Client: The target is Globin-5-like isoform X1, from Petromyzontidae: MVTAAPSWERERERRRRRASLSSSAAATMSIQDSGQVSDFSSDEKAAIRTIWKNVYEKYEDAGVAILSRLFVSHPGVKEFFPKFRELRTTESMRKSPALRWHGERIINAINDAVEELDVPAMQRLRLRQLSQRHATEFNVEPQFFKEISLIILAYLEETSGKDFTVDVKASWAKFLSLICIELKFAY

The starting minibinder is: SLQEIADQLKELVKKSDGSEEAKKLIRKQTNFFLQILKDEIANPATSKEDKEEYREIQVQAKDIIKQL

In silico complex, binder last:
């Protein structure tokens, strides 16, 4: 979910990347499968969707908040993001258009996975394509995928209050674990 | 497999409530899948046998769009 080198030409780069990863899409799908975390019950899917709807309505704020927390908690991660090295305070991070844009990319990657809860084979393909980009282009250490997932979980709990019950939290933790597993695929 | 994605999209259409929200989502997902198929068919590294399979899957994906 963390990307190292976002740009305004990301859609064109994504298209070129999709073409390259598409040449290996069938091979990627057939090599490894972590199916034990890809099975979500109807109740688990509902819990994920219900919480996410409210967060996604404010996705720009969510992206900034999550990425800012990551960089404050783990300053070493900024070494993978040269454009963010000069952002030393939470306030400077909130004001950065580049950080806002990157946070939005993270939130939209999660949103794609939520939208694909009923199409797990496509969800897996998309996440593994993202994994290959992280492993080959962004060179982000995979242990940070777990750290950002913990930050996301805390953010959801804070913004959802009493709606974030034990069962909802467990469903989200399972979902974020799936994303982490799939993002480590190419490493 | 790419066929597995097509099968899951077909199941999603079958279980859909027919709402415009559901149709928009299925169309978005199927169009993304059609782009994947197009790229795989255009890739010189893809075997002739696989390209033939992907063209058959492409027909299935286009039929999904027609049902919406």

Consultant: Every structure and effect described here is predicted by computation, not measured.

Client: What do the binder mutations I5L and F32A do?

Consultant: This mutant is expected to be a weaker binder, so the start remains the parent. Leu5 keeps the isoleucine's contacts with target Ala121 and Met122 but loses Met29. Ala32 hardly reaches target Met122 and Arg126, where the phenylalanine ring rested, and binder Leu9 and Gln29 also leave Met122. Thinner packing around that methionine is a plausible cause.

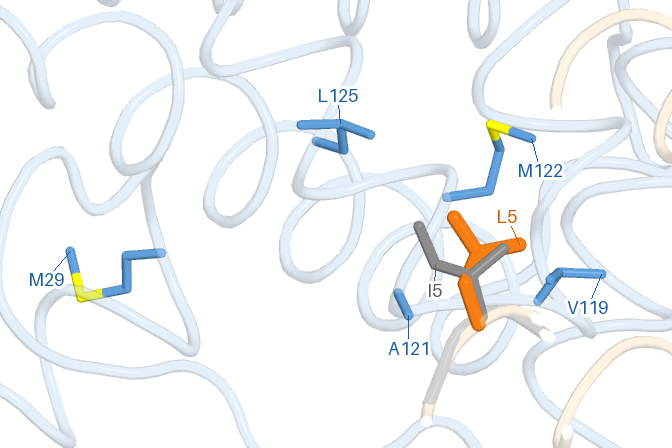
I5L, with the old side chain gray, the new one orange, and target residues including Met29, Ala121 and Met122 blue. In every panel, a dashed line is a polar contact in that particular model; only those that persist from model to model count as bonds in the text.

Client: What about Q8M with E40R?

Consultant: Predicted affinity is far lower. In the parent, Gln8 lies against target Val119, Pro120 and Ala121 and hydrogen-bonds to the Ala121 backbone, while Glu40 bonds to the backbone of target Ala25. The mutant docks differently, with Met8 on target Arg124, Leu125 and Arg128, and Arg40 bonded to target Gln132. Methionine lacks glutamine's amide, so an anchor may be missing.

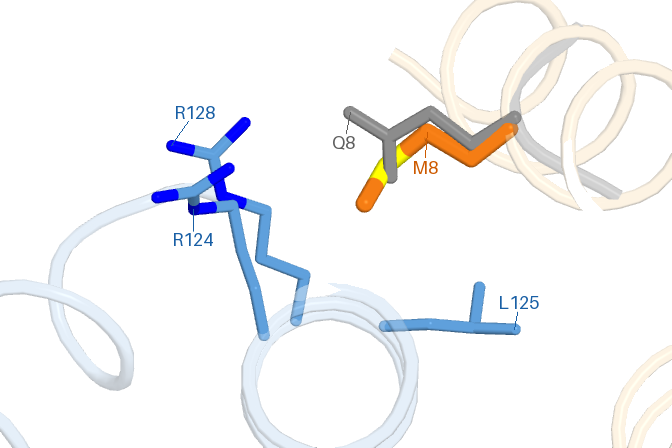
Q8M near target Arg124, Leu125 and Arg128, with the old binder laid onto the new pose.

Client: And F32H with Y54H?

Consultant: Predicted affinity is about the same, and the parent stays. His32 only grazes target Met122 and Arg126, and His54 loses the tyrosine's faint touch on target Ala26. The binder shifts, bringing its Ile36 against Met122 and Arg126, which may make up for the phenylalanine.

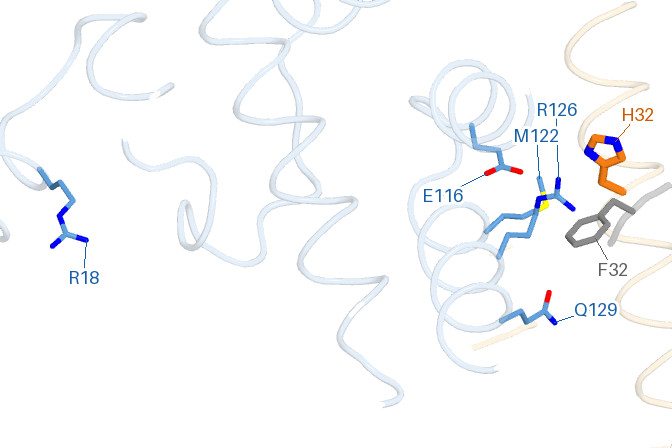
F32H among target residues including Glu116, Met122 and Arg126.

Client: How do K14R, K24A and K62R fare?

Consultant: The mutant is expected to be a stronger binder and becomes the parent. These positions, one on each binder helix, make no consistent contact with the target before or after, so contacts do not explain the gain.

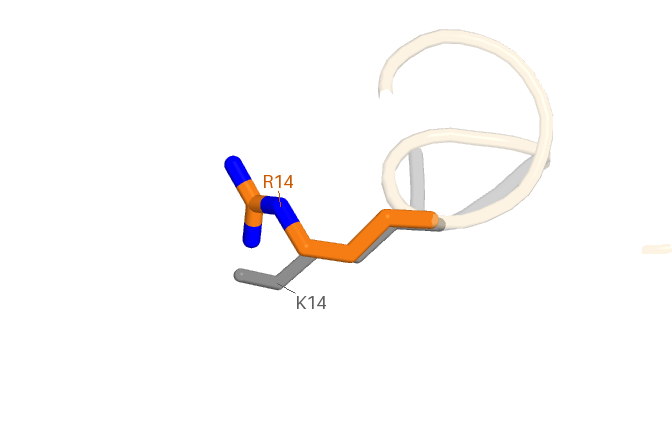
K14R, with no target residue close enough to be drawn.

Client: What happens with L25A and F33G?

Consultant: Predicted affinity falls sharply. On the binder's second helix, Leu25 rests against target Glu115, which alanine no longer reaches. Position 33 only brushes target Met122 with either residue. Glycine tends to destabilize helices, and removing two large hydrophobic side chains may also undermine the binder's fold.

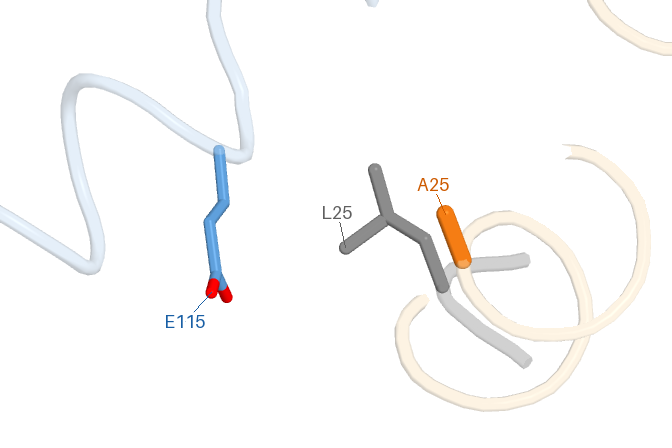
L25A beside target Glu115.

Client: And L12K with Q29L?

Consultant: Predicted affinity is higher, and both mutations are carried forward. Lys12 keeps the leucine's contact with Asp118, in a target loop, and adds a salt bridge to it, although it sits near the target's positively charged Arg49. Leu29 gives up the glutamine's hydrogen bond to the backbone of target Glu115 but stays on Met122, a natural partner for a nonpolar side chain. Either change could be responsible.

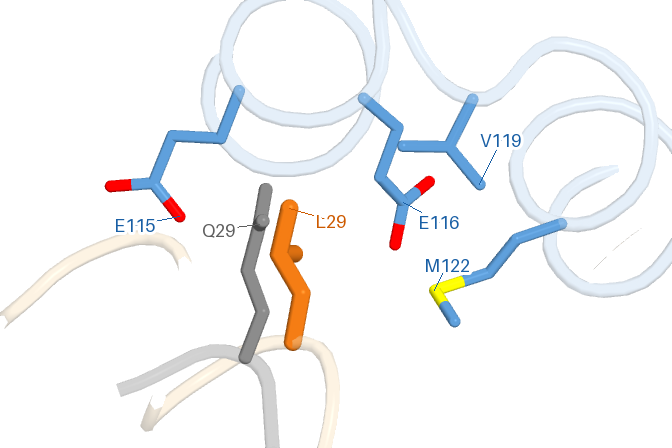
Q29L with target Glu115, Glu116, Val119 and Met122.

Client: What if K12L is combined with F32Y?

Consultant: Expected binding is essentially unchanged, so neither is kept. Leu12 still touches target Asp118, without the salt bridge or the nearby like charge. In a shifted pose, Tyr32 covers target Met122 and Arg126 as phenylalanine does, and adds a hydrogen bond to Gln129. The effects may be small, or may cancel.

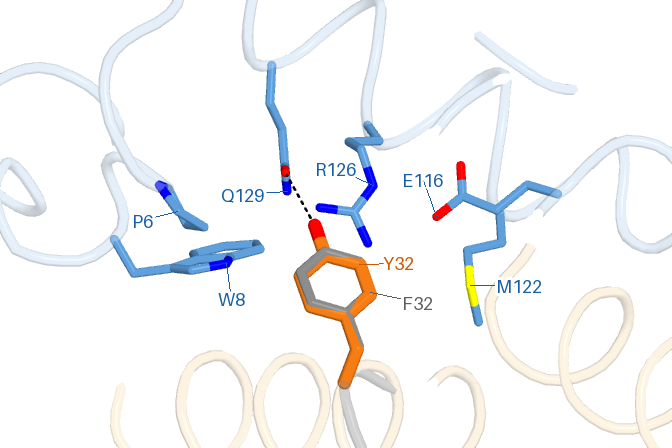
F32Y near target Met122, Arg126 and Gln129, with the old binder laid onto the new pose.

Client: What about I5D, Q8M and E40N together?

Consultant: That is expected to be a much weaker binder. Asp5 hydrogen-bonds to the backbone of target Ala121 and Met122, but puts a charge where isoleucine made nonpolar contact. Met8 loses the glutamine's bond to Ala121 and moves to target Asp118, while Asn40 lets go of target Ser24 and Ala25. The binder shifts, and its Glu4 leaves Ala121, suggesting a poorly seated first helix.

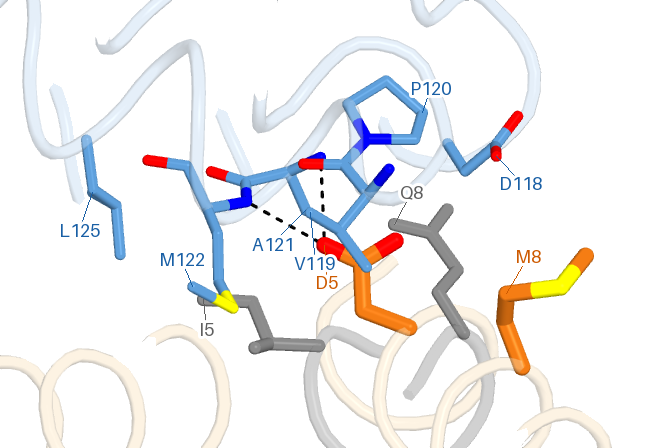
I5D and Q8M with target Asp118 through Met122, and Leu125.

Client: How does L29M with F32Y compare?

Consultant: It is level with the parent in predicted affinity and is not adopted. Met29 extends the leucine's contact with target Met122 to Glu116 and Val119, and Tyr32 again bonds to target Gln129. Extra contacts do not necessarily improve a design.

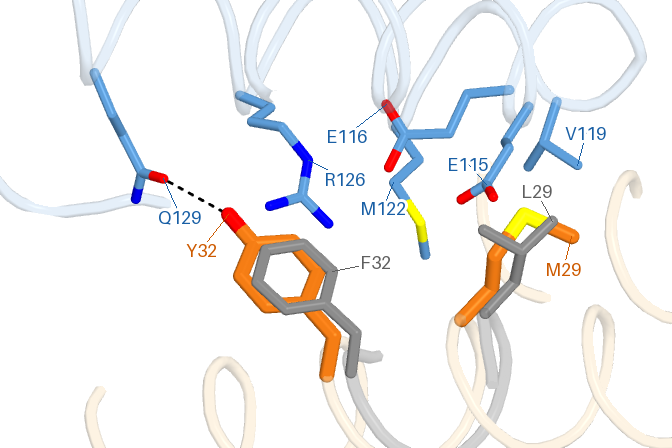
L29M and F32Y with target residues including Glu116, Val119, Met122 and Gln129.

Client: And F32I with E40Y?

Consultant: This mutant is expected to bind more strongly, making it the new parent. Ile32 holds the ring's contacts with target Met122 and Arg126, so an aromatic residue seems unnecessary there. Tyr40 gives up the glutamate's hold on target Ser24 and Ala25 and only skims Leu125 and Gln129. Binder Ile36 gains contact with Arg126 as binder Phe33 leaves Met122. The second helix may sit better, but neither mutation can be credited alone.

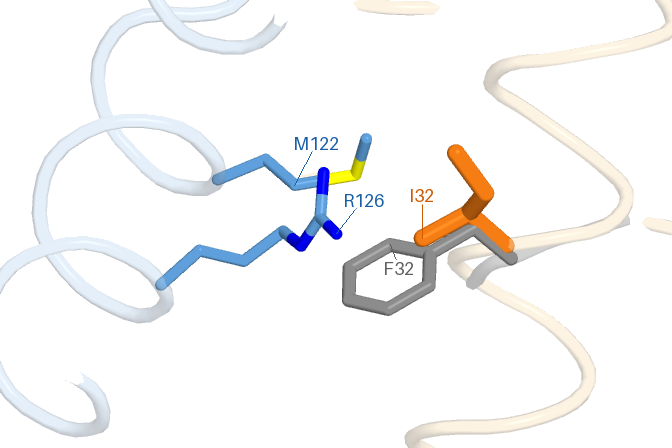
F32I with target Met122 and Arg126.

Client: What do L9N and I32L give?

Consultant: A far lower predicted affinity. The parent has Leu9 on target Val119 and Ile32 on target Met122 and Arg126, but the mutant cannot be placed reliably, so its contacts are unknown. Polar asparagine would probably suit the valine poorly, and leucine's different branching could also matter.

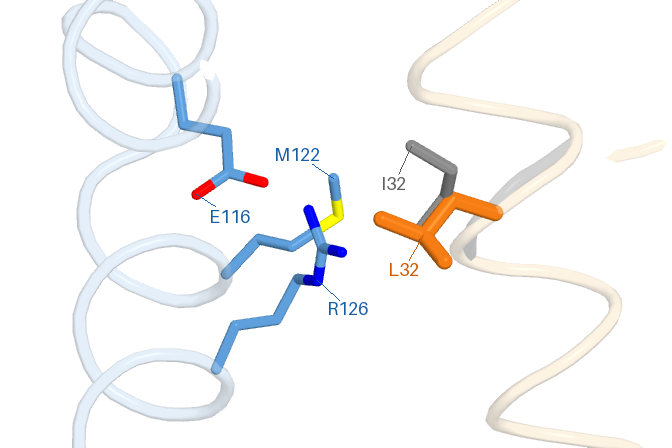
I32L near target Glu116, Met122 and Arg126, with the mutant laid onto the parent's pose.

Client: What about Q8I and K12H?

Consultant: Much weaker binding is expected. Ile8 touches only target Val119, losing Pro120 and the backbone bond to Ala121. His12 stays against target Asp118 but forms no salt bridge. The pose shifts, and binder Glu4 and Leu9 lose their contacts too, consistent with the first helix loosening from the target loop.

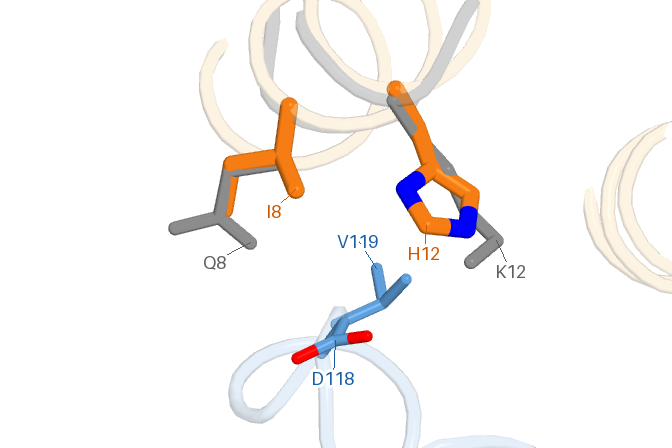
Q8I and K12H near target Asp118 and Val119, with the old binder laid onto the new pose.

Client: And L9A with I32Q?

Consultant: Predicted affinity drops a long way. Ala9 scarcely reaches target Val119, and Gln32 makes only glancing contact with target Met122 and Arg126. Binder Leu29 and Ile36 also come away from Met122 and Arg126, respectively. New contacts from binder Ile5 and Phe33 apparently cannot replace that hydrophobic packing.

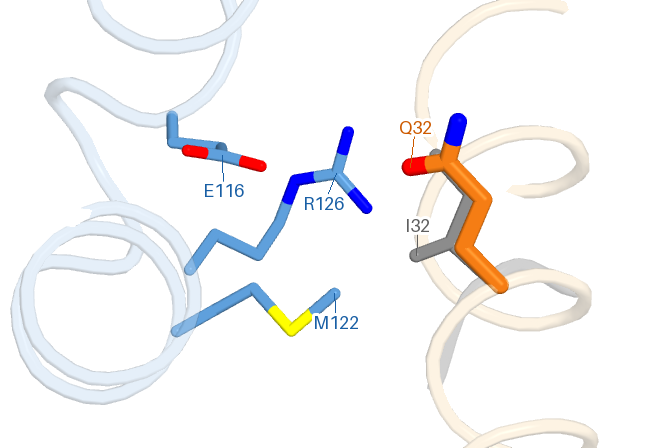
I32Q with target Glu116, Met122 and Arg126.

Client: How about I32T with E49A?

Consultant: There is no real change in predicted affinity, and the parent stands. Threonine, branched close to the backbone like isoleucine, still rests on target Met122 and Arg126, so some polarity seems tolerable here. Binder position 49, on the third helix, has no lasting target contact either way.

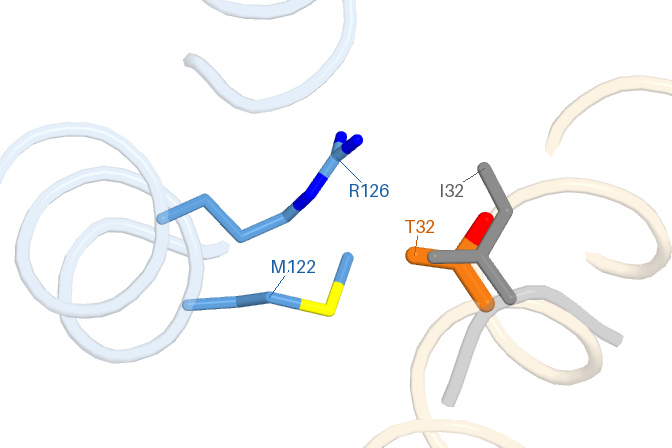
I32T with target Met122 and Arg126.

Client: What does K12L do alongside E53D?

Consultant: The mutant is expected to bind about as well as the parent, which is retained. Leu12 touches target Asp118 without a salt bridge, and binder position 53 stays off the interface. Perhaps lysine's attraction to Asp118 is offset by repulsion from target Arg49.

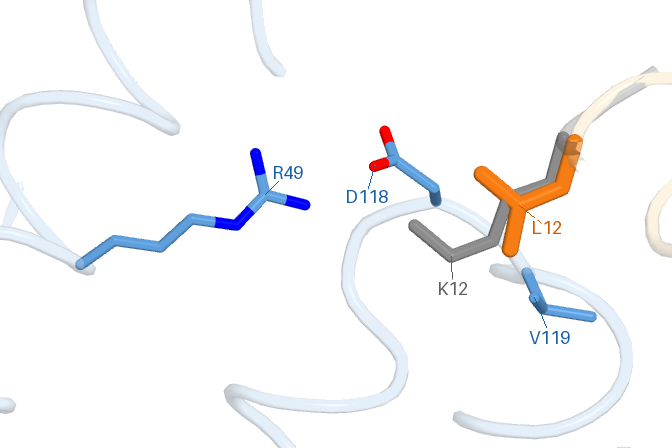
K12L with target Arg49, Asp118 and Val119.

Client: And K12L with Q60E?

Consultant: Predicted affinity again holds steady, and the parent is unchanged. Leu12 loses the same salt bridge, and neither residue at binder position 60 engages the target. This repeated tolerance hints that Q29L matters more than L12K in their joint gain, although neither is tested alone.

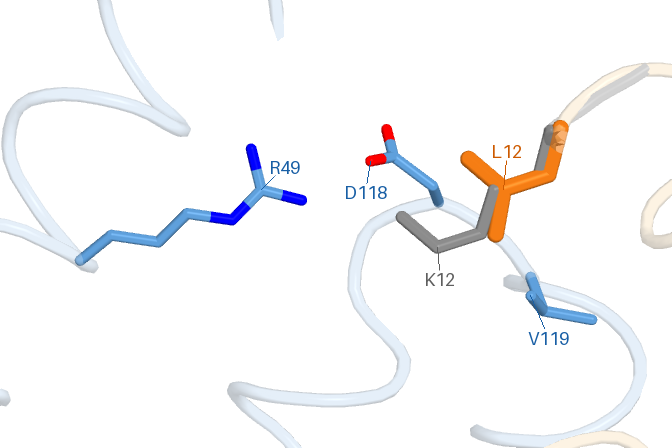
K12L beside target Arg49, Asp118 and Val119.

Client: What about I5V with Q8I?

Consultant: This is expected to be a far weaker binder. Val5 keeps target Ala121 and Met122 and adds Val119. Ile8, however, loses Pro120 and the bond to Ala121, keeping only Val119, which binder Leu9 no longer contacts. Every mutant replacing Gln8 fares much worse, which points to its amide, though each carries other mutations.

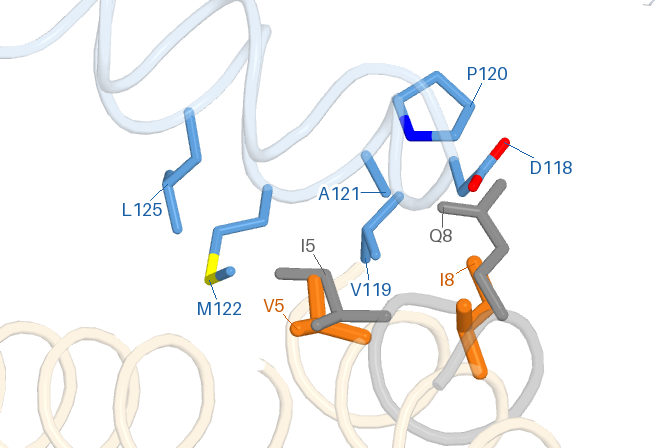
Q8I and I5V with target residues including Val119, Pro120, Ala121 and Met122.

Client: Which design is best overall?

Consultant: The one carrying L12K, K14R, K24A, Q29L, F32I, E40Y and K62R. Its interface is confidently modelled, and its predicted affinity is far higher than the start's. Its sequence is: SLQEIADQLKEKVRKSDGSEEAKALIRKLTNIFLQILKDYIANPATSKEDKEEYREIQVQARDIIKQL

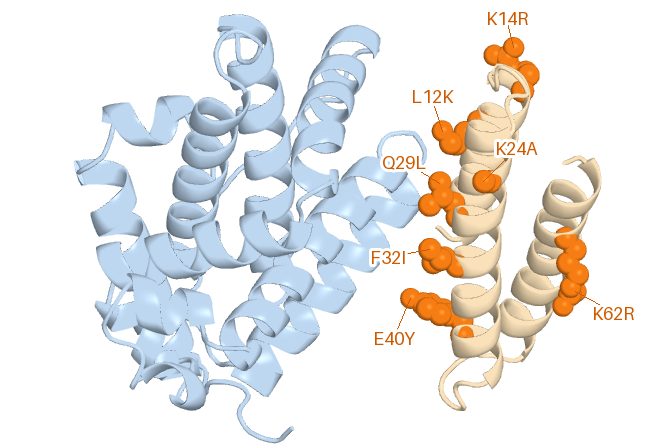
The final complex, with the target pale blue, the binder pale orange, and side chains that differ from the start as orange spheres.

Client: What does this target want from a binder?

Consultant: The predictions favor two helices covering the target's Asp118 and Val119 loop and the helix after it. On the binder's first helix, they favor Gln8 bonded to the backbone of target Ala121, flanked by hydrophobic Ile5 on Ala121 and Met122, and Leu9 on Val119. Position 12 accepts lysine or leucine beside Asp118.

On the second helix, they favor nonpolar side chains at 29, 32 and 36 across target Met122, Leu125 and Arg126, with binder Leu25 and a Lys28 salt bridge at target Glu115. Position 29 appears to take leucine or methionine, and 32 is fairly permissive, accepting threonine and aromatic residues as well as isoleucine.

The changes to avoid, all judged from combined mutations, are replacing Gln8, putting a charge at 5, making Leu9 small or polar, and stripping the bulk from Leu25 and Phe33. Preserving the backbone hydrogen bond and the hydrophobic packing around it appears to count for more than adding polar contacts at the edge.